# Side-chain edits in a minibinder against RidA

The target was the enamine deaminase RidA, of the YjgF/YER057c/UK114 family, from Bacillales.

Target sequence: MAKVFDARRAIFIPATGGHPPKTEYRVAWGYENWGNPVPVTKVQMVYENVVAGRLSPSYPDETLDERAMILALDLVKKGYGTSSKKSRTVLVLKKLSPEKGRDTLFSEVEDEVMEMYQEIFTKPGSVLTVPVSIGLDKEIELEGNILAFILNVDVA

Starting binder sequence: SEIEKARRVLEARKAFFRAKKAFRKAFLAYKASGYKDPKALKELEKREAIMLKKLEEWLKAAFRLLPKEQAKEIMEIAKRQLKKDIERLEQ

Predicted structure:
């Protein structure tokens, strides 16, 4: 039996708070086929680059994870995200503070995202898919002094 | 091992990304001057040269240490992304 959910585009959100390391949410738009394909939006946990379709996502209260998921749902419906195994759209939310300029905050996000995806893609015994670049696609201001970074992570 | 080869290539990438951050900062300073401050321009040119040298070193490491097809992908991605980064800075 073929896979029921065919993700056509997705945005990945690094999980924060109490989840294990290398945990993400995958927010995807695609077709779900229980006999007839239906376009749906779906949120799934991802542990160490493996989608865990049977686990419900959870969003720790003290994090921005739920707000990021809500934004990503809207974005995938609007056509954001990628279906490629070689490129991943990543959404990171950060609270602005008076101590940091936006360029400094972006540099920190860039480092965090590169480090995380280096860990995800350079597993022992599996060699050769490495993160190569991180590019800022879009920056969105949200209510509550929250800045959303939409990044493209290209892998080789 | 293949992990050790990948690690060496990733360290060269890290050096390139560090140089790119310095270039980005210098570009924004020169842009903030209205593209008029010759001291900021000289700093930008210096940081660009360092960044391009680190890019070359990263690509050489990739071609020496990784399968040819992967090294070609790294080269194509890195060049494309750098062009996009510069275009964003110019906006």
């Amino acid at each position: 039996m073929a896979k029921v959910f065919d993700a056509r585009r997705a945005i990945f959100i690094p999980a924060t708070g109490g989840h294990p390391p290398k945990t993400e949410y995958r927010v995807a738009w695609g077709y779900e086929n229980w006999g007839n394909p239906v376009p749906v939006t779906k949120v799934q946990m991802v542990y160490e680059n493996v989608v865990a379709g049977r686990l419900s996502p959870s969003y720790p209260d003290e994090t921005l994870d739920e707000r990021a998921m809500i934004l990503a749902l809207d974005l995938v419906k609007k056509g954001y995200g990628t279906s490629s195994k070689k490129s991943r759209t990543v959404l990171v939310l950060k609270k602005l503070s008076p101590e940091k300029g936006r360029d400094t905050l972006f540099s920190e996000v860039e480092d965090e995202v590169m480090e995380m995806y280096q860990e995800i893609f350079t597993k022992p015994g599996s060699v050769l898919t490495v993160p190569v670049s991180i590019g800022l696609d879009k920056e969105i201001e949200l209510e509550g002094n929250i800045l959303a970074f939409i990044l493209n992570v290209d892998v080789a | 091992s293949e992990i050790e080869k990948a690690r060496r290539v990733l360290e060269a990438r890290k050096a390139f990304f560090r140089a790119k951050k310095a270039f980005r900062k210098a570009f924004l300073a020169y842009k903030a001057s209205g593209y008029k401050d010759p001291k900021a321009l000289k700093e930008l040119e210096k940081r660009e040269a360092i960044m391009l040298k680190k890019l070359e070193e990263w690509l050489k490491a990739a071609f020496r240490l990784l399968p040819k097809e992967q090294a070609k992908e790294i080269m194509e991605i890195a060049k494309r992304q750098l062009k996009k980064d510069i275009e964003r800075l110019e906006q």

All structures and binding outcomes below were computed, not measured.

## The binder's first and third helices

The first variant combined Arg24Tyr, Leu28Gln and Gln70Asp. Binder Arg24 had rested on target Phe106, with a hydrogen bond to Ser107 and a salt bridge to Glu110. Leu28 had grazed target Asp103, and Gln70 had hydrogen-bonded to the target backbone at Leu128 and Ala156. Predicted recognition of the target was far poorer than in the starting design, which remained the baseline. No reliable pose emerged. Losing a positive charge and adding a negative one may have been costly against this acidic surface, though the edits could not be separated.

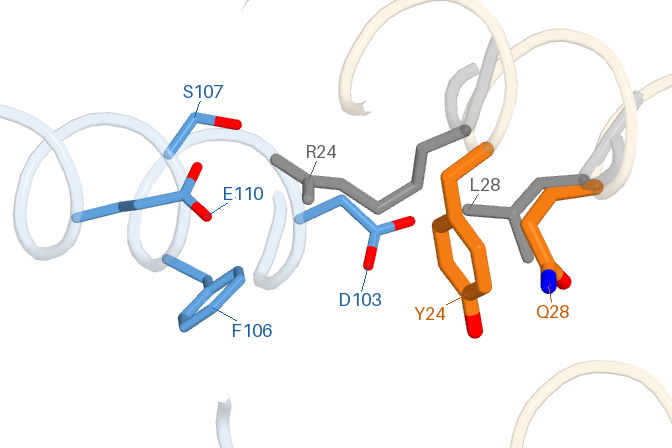
Arg24Tyr and Leu28Gln, laid onto the earlier pose near target Asp103, Phe106, Ser107 and Glu110, with old side chains gray, new ones orange and target residues blue. Throughout, dashed lines are the polar contacts of just the one model drawn; a bond that most other predictions lack is treated as absent in the text.

Glu2Asp, Arg13Ile and Glu56Asp came next. Binder Glu2 had brushed target Leu128, while Glu56 had no lasting contact. Arg13 had lain against target Met114 and hydrogen-bonded to Gln118 and the Pro131 backbone. The model suggested that this variant might well bind much more tightly, and it became the baseline. Neither aspartate engaged the target, and Ile13 only skimmed target Met114, Pro131 and Val132. Binder Phe17 gained packing on target Ile134, and Gln81 a hydrogen bond to target Ser133. A compact nonpolar residue may have suited this greasy patch, but no variant isolated it.

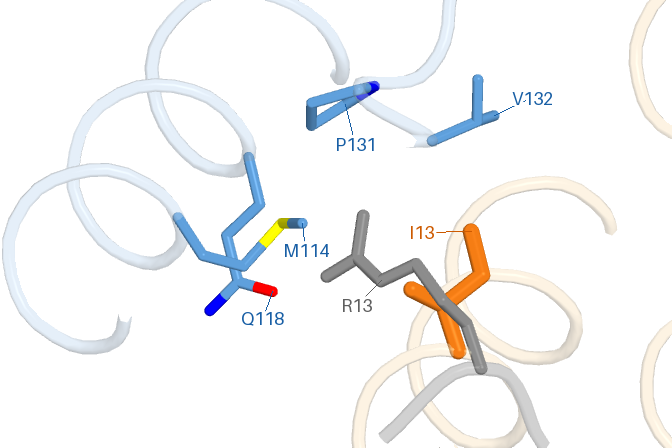
Arg13Ile beside target Met114, Gln118, Pro131 and Val132.

Ile74Ala shortened a third-helix side chain that had packed against target Val132. The predicted result was much poorer binding, and the edit was dropped. Ala74 scarcely reached target Val132 and Ala156, and the pose moved. A methyl group was probably too small to fill the space against the target strand.

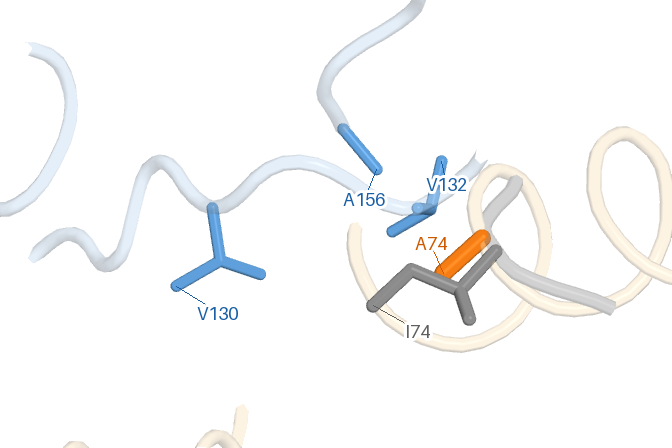
Ile74Ala near target Val130, Val132 and Ala156.

## The length of the first helix

Arg7His, Lys20Phe and Leu28Tyr were made together. Binder Arg7 had no stable contact, Lys20 had lightly touched target Glu110 and Ile134, and Leu28 had packed on target Asp103. Introduced into this binder, the edits were a large predicted setback and were discarded. His7 and Phe20 made no lasting contact, while Tyr28 stayed on target Asp103. Binder Arg24 lost its bonds to target Asp103 and Ser107, and Leu10 its packing on target Val130. The new aromatic rings may have disturbed the seating of the helix.

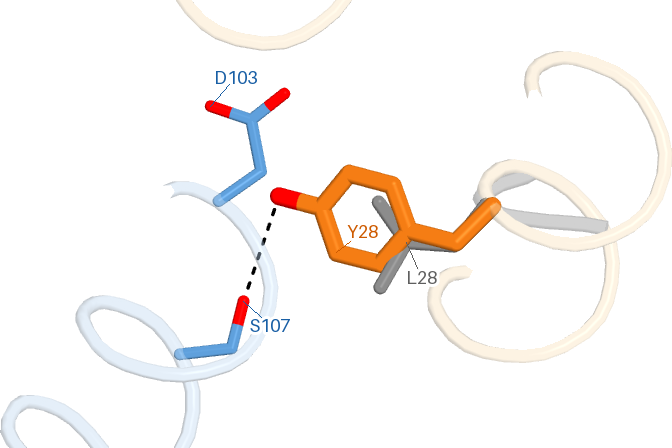
Leu28Tyr near target Asp103 and Ser107, with the old binder laid onto the new pose.

Another variant carried Ile3Val, Leu28Phe and Glu73Asp. Binder Ile3 had grazed target Thr122, Leu28 had rested on target Asp103, and Glu73 had paired with target Lys86 while touching Ala156. Checked in silico, it looked like a downgrade, and the baseline stood. Val3 packed on target Pro124, Phe28 remained on Asp103, and Asp73 kept the salt bridge but not the Ala156 contact. Binder Gln81 lost its hydrogen bond to target Ser133, although packing was gained elsewhere. These mixed changes identified no clear cause.

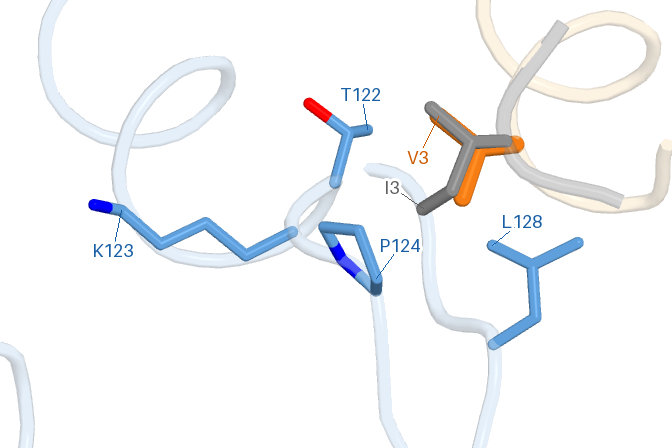
Ile3Val near target Thr122, Lys123, Pro124 and Leu128.

Leu10Gln replaced a binder residue lying against target Gln118 and Val130. The calculation indicated that it probably impaired binding severely, so it was not kept. Gln10 packed on target Thr122 and Val130, but the pose shifted, and binder Arg24 again lost its bonds to target Asp103 and Ser107. The longer side chain may have fitted poorly, displacing contacts farther along the helix.

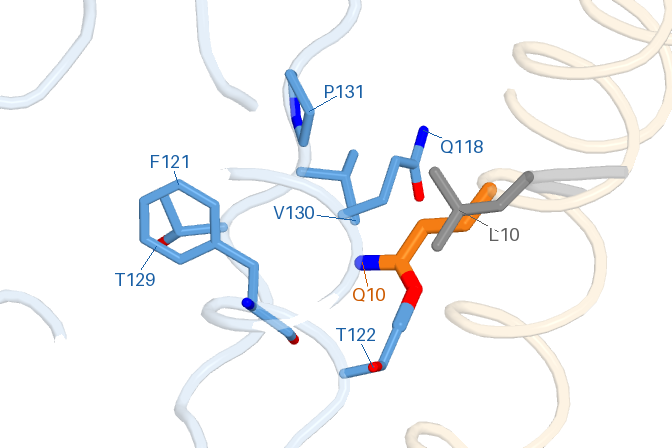
Leu10Gln among target Gln118, Phe121, Thr122, Thr129, Val130 and Pro131.

Leu10His was then combined with Lys20Met and Glu73Ala. This altered the same binder leucine, the lysine bordering target Glu110 and Ile134, and the glutamate paired with target Lys86. Modelled recognition was far poorer than in the baseline, which was retained. The complex could not be placed reliably. An ill-fitting ring at position 10 or the removal of the salt-bridging carboxylate could each have contributed.

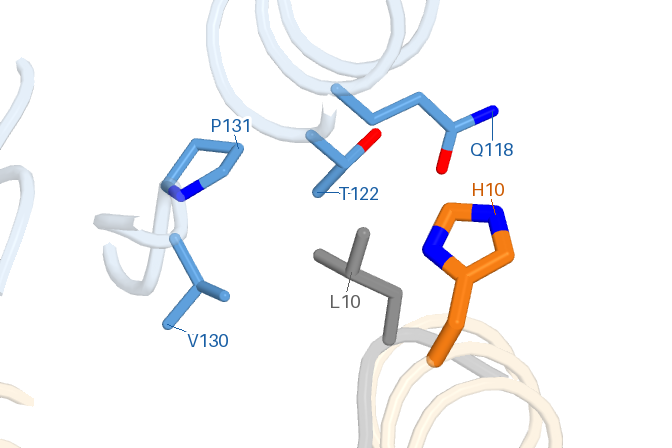
Leu10His, laid onto the earlier pose near target Gln118, Thr122, Val130 and Pro131.

## The target's acidic helix and neighboring strands

Arg24Met changed a binder residue that bridged target Asp103 and Glu110, hydrogen-bonded to Ser107 and packed on Phe106. Taken alone, it was predicted to bind much less tightly and was set aside. No dependable pose was found. Methionine offers a long nonpolar chain but no charge, suggesting that arginine's pairing with the target carboxylates was an anchor.

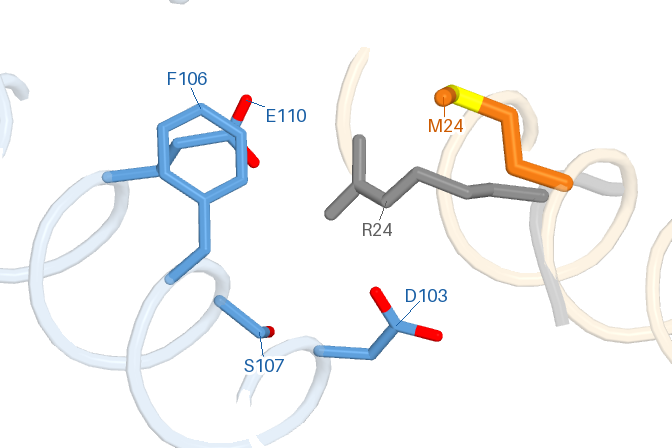
Arg24Met facing target Asp103, Phe106, Ser107 and Glu110.

Ile77Gln altered the binder's packing against target Val132 and Asp154. The computed verdict was much poorer binding, and isoleucine stayed. Gln77 made only glancing contact with target Val132, Ser133 and Asp154, although binder Gln81 gained packing on target Gly135. A flexible amide probably covered the strand less snugly than branched isoleucine.

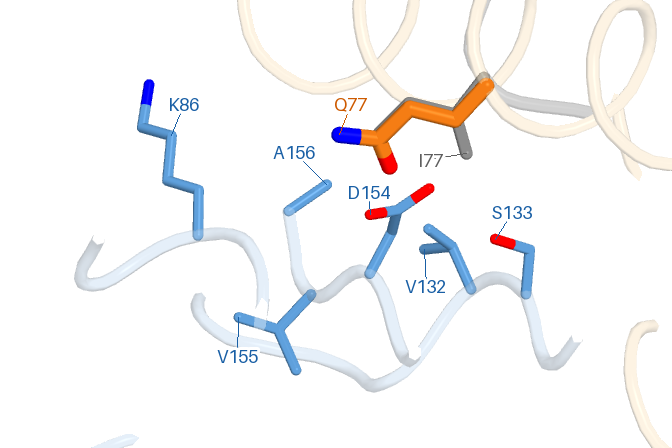
Ile77Gln near target Lys86, Val132, Ser133, Asp154, Val155 and Ala156.

Lys21Ser, Arg24Gln and Gln81Asn followed. Binder Lys21 had touched target Ser107 and paired with Asp111, Arg24 had bridged target Asp103 and Glu110, and Gln81 had hydrogen-bonded to target Ser133. Together the edits were a major setback for predicted binding and were not carried forward. The model gave no trustworthy pose. Removing both positive charges from the acidic helix was a plausible cause, consistent with Arg24Met.

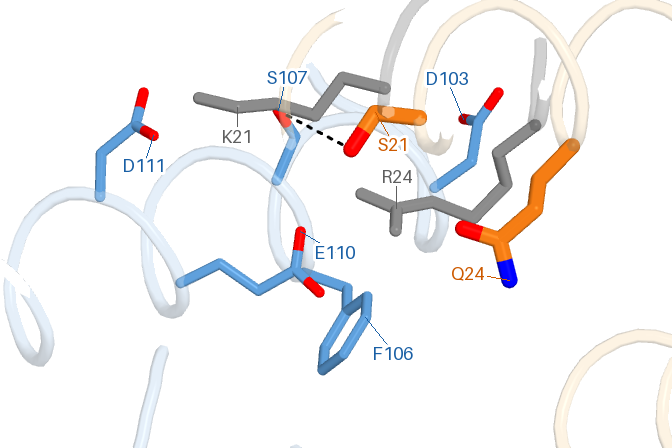
Lys21Ser and Arg24Gln opposite target Asp103, Phe106, Ser107, Glu110 and Asp111.

## The target's loop and nonpolar patch

Ile3Glu changed the binder residue that had brushed target Thr122. In silico it appeared to be a downgrade, leaving the baseline in place. Glu3 only skimmed target Pro124, while binder Gln70 regained packing on target Ala156. Such light contacts did not explain the decline, though isoleucine may have suited this loop better.

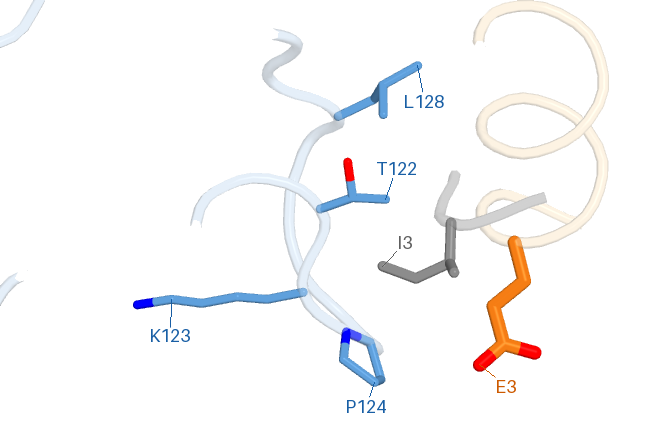
Ile3Glu beside target Thr122, Lys123, Pro124 and Leu128.

Ile13Leu, Phe17Tyr and Ile74Gln were tested together. Binder Ile13 had grazed target Met114, Pro131 and Val132, Phe17 had packed on target Met114 and Ile134, and Ile74 on target Val132. By prediction, the combination probably weakened binding greatly, and it was dropped. No credible pose resulted. Bringing a hydroxyl and an amide into nonpolar packing may have been unfavorable, but individual effects were unresolved.

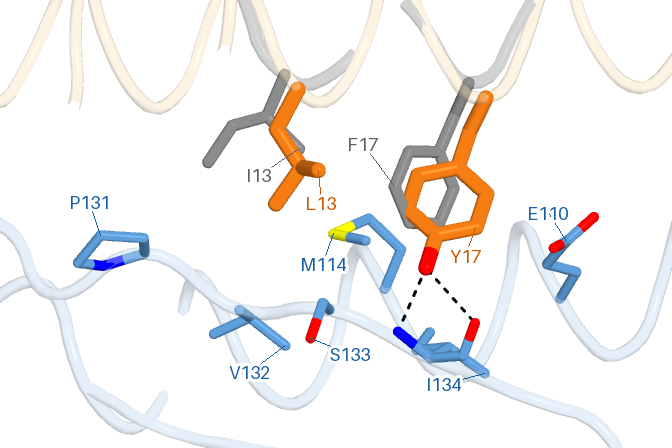
Phe17Tyr and Ile13Leu near target Glu110, Met114, Pro131, Val132, Ser133 and Ile134.

Ala6Val, Phe17Met and Ile77Phe reshaped binder residues that had rested, respectively, on target Leu128, on Met114 and Ile134, and on Val132 and Asp154. Computed recognition was far poorer, and the baseline was unchanged. The binder could not be positioned with confidence. All the replacements were nonpolar, so size and shape probably mattered as well as hydrophobicity.

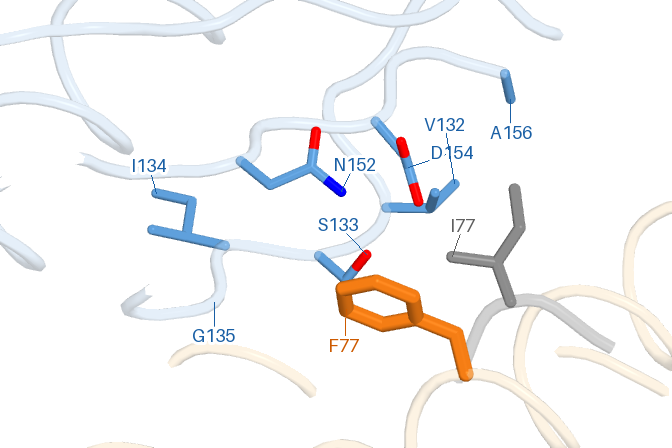
Ile77Phe near target Val132, Ser133, Ile134, Gly135, Asn152, Asp154 and Ala156.

Trp58Thr removed a large ring from the binder's second helix, where it had touched target Val132. On its own, this edit was predicted to give much tighter binding, and the variant became the baseline. Thr58 had no stable target contact. Binder Ile3 now packed on target Thr122, Gln70 packed on target Ala156, and Lys21 hydrogen-bonded to target Ser107, while Arg24 and Gln81 lost their hydrogen bonds to target Ser107 and Ser133. Removing bulk may have let the flanking helices settle better, an indirect effect that the contacts did not establish.

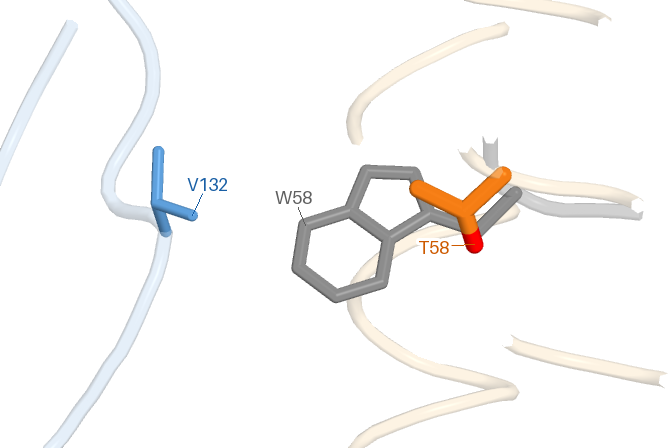
Trp58Thr and target Val132.

Leu10Asn replaced a binder leucine now nestled against target Gln118, Thr122, Val130 and Pro131. The predicted result was essentially unaffected binding, and leucine was retained. Asn10 packed on target Gln118 and Val130 and hydrogen-bonded to Thr122, with a backbone hydrogen bond to Gln118. Binder Lys14 and Lys21 lost hydrogen bonds to target Gln118 and Ser107. Asparagine branches at the same point as leucine, so shape may have mattered more than polarity, although Leu10Gln had been tested on an earlier baseline.

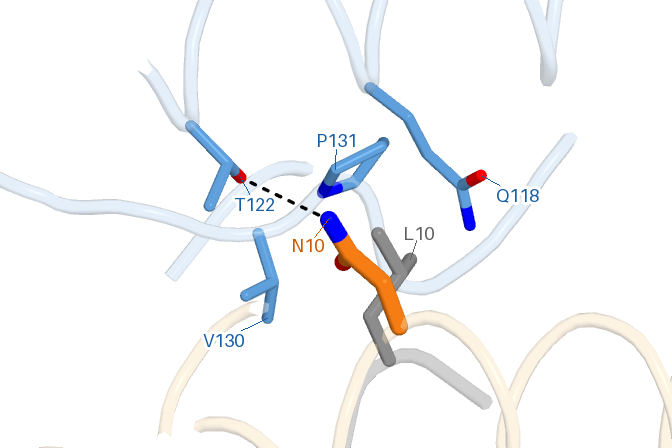
Leu10Asn among target Gln118, Thr122, Val130 and Pro131.

## The complete interface

The best design carried Glu2Asp, Arg13Ile, Glu56Asp and Trp58Thr. Its modelled interface was confident, and its predicted binding far surpassed that of the start.

Final binder sequence: SDIEKARRVLEAIKAFFRAKKAFRKAFLAYKASGYKDPKALKELEKREAIMLKKLDETLKAAFRLLPKEQAKEIMEIAKRQLKKDIERLEQ

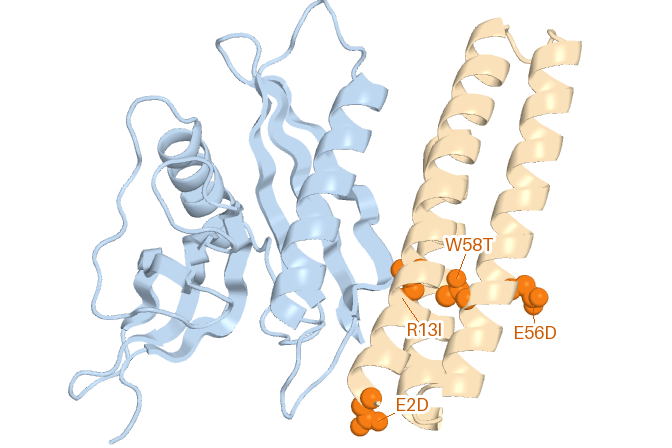
The final complex, with the target pale blue, the binder pale orange and side chains differing from the start as orange spheres.

The predictions favored positive charge against the target's acidic helix, above all binder Arg24 at target Asp103 and Glu110, with Lys21 at target Asp111 supported less directly. They favored branched nonpolar residues, binder Ile74 and Ile77, over target Val132, and isoleucine at binder position 3 beside the target loop. Position 10 suited a leucine-shaped side chain, with asparagine tolerated. Binder Ile13 and Phe17 covered the nonpolar target patch from Met114 to the Val130–Ile134 strand, and Glu73 paired with target Lys86, but none was tested alone.

The changes to avoid, according to the predictions, were neutralizing binder position 24, shrinking position 74, placing glutamine at 10 or 77, and placing glutamate at 3. At position 58, small threonine was preferred to bulky tryptophan, even at the cost of a direct contact with the target.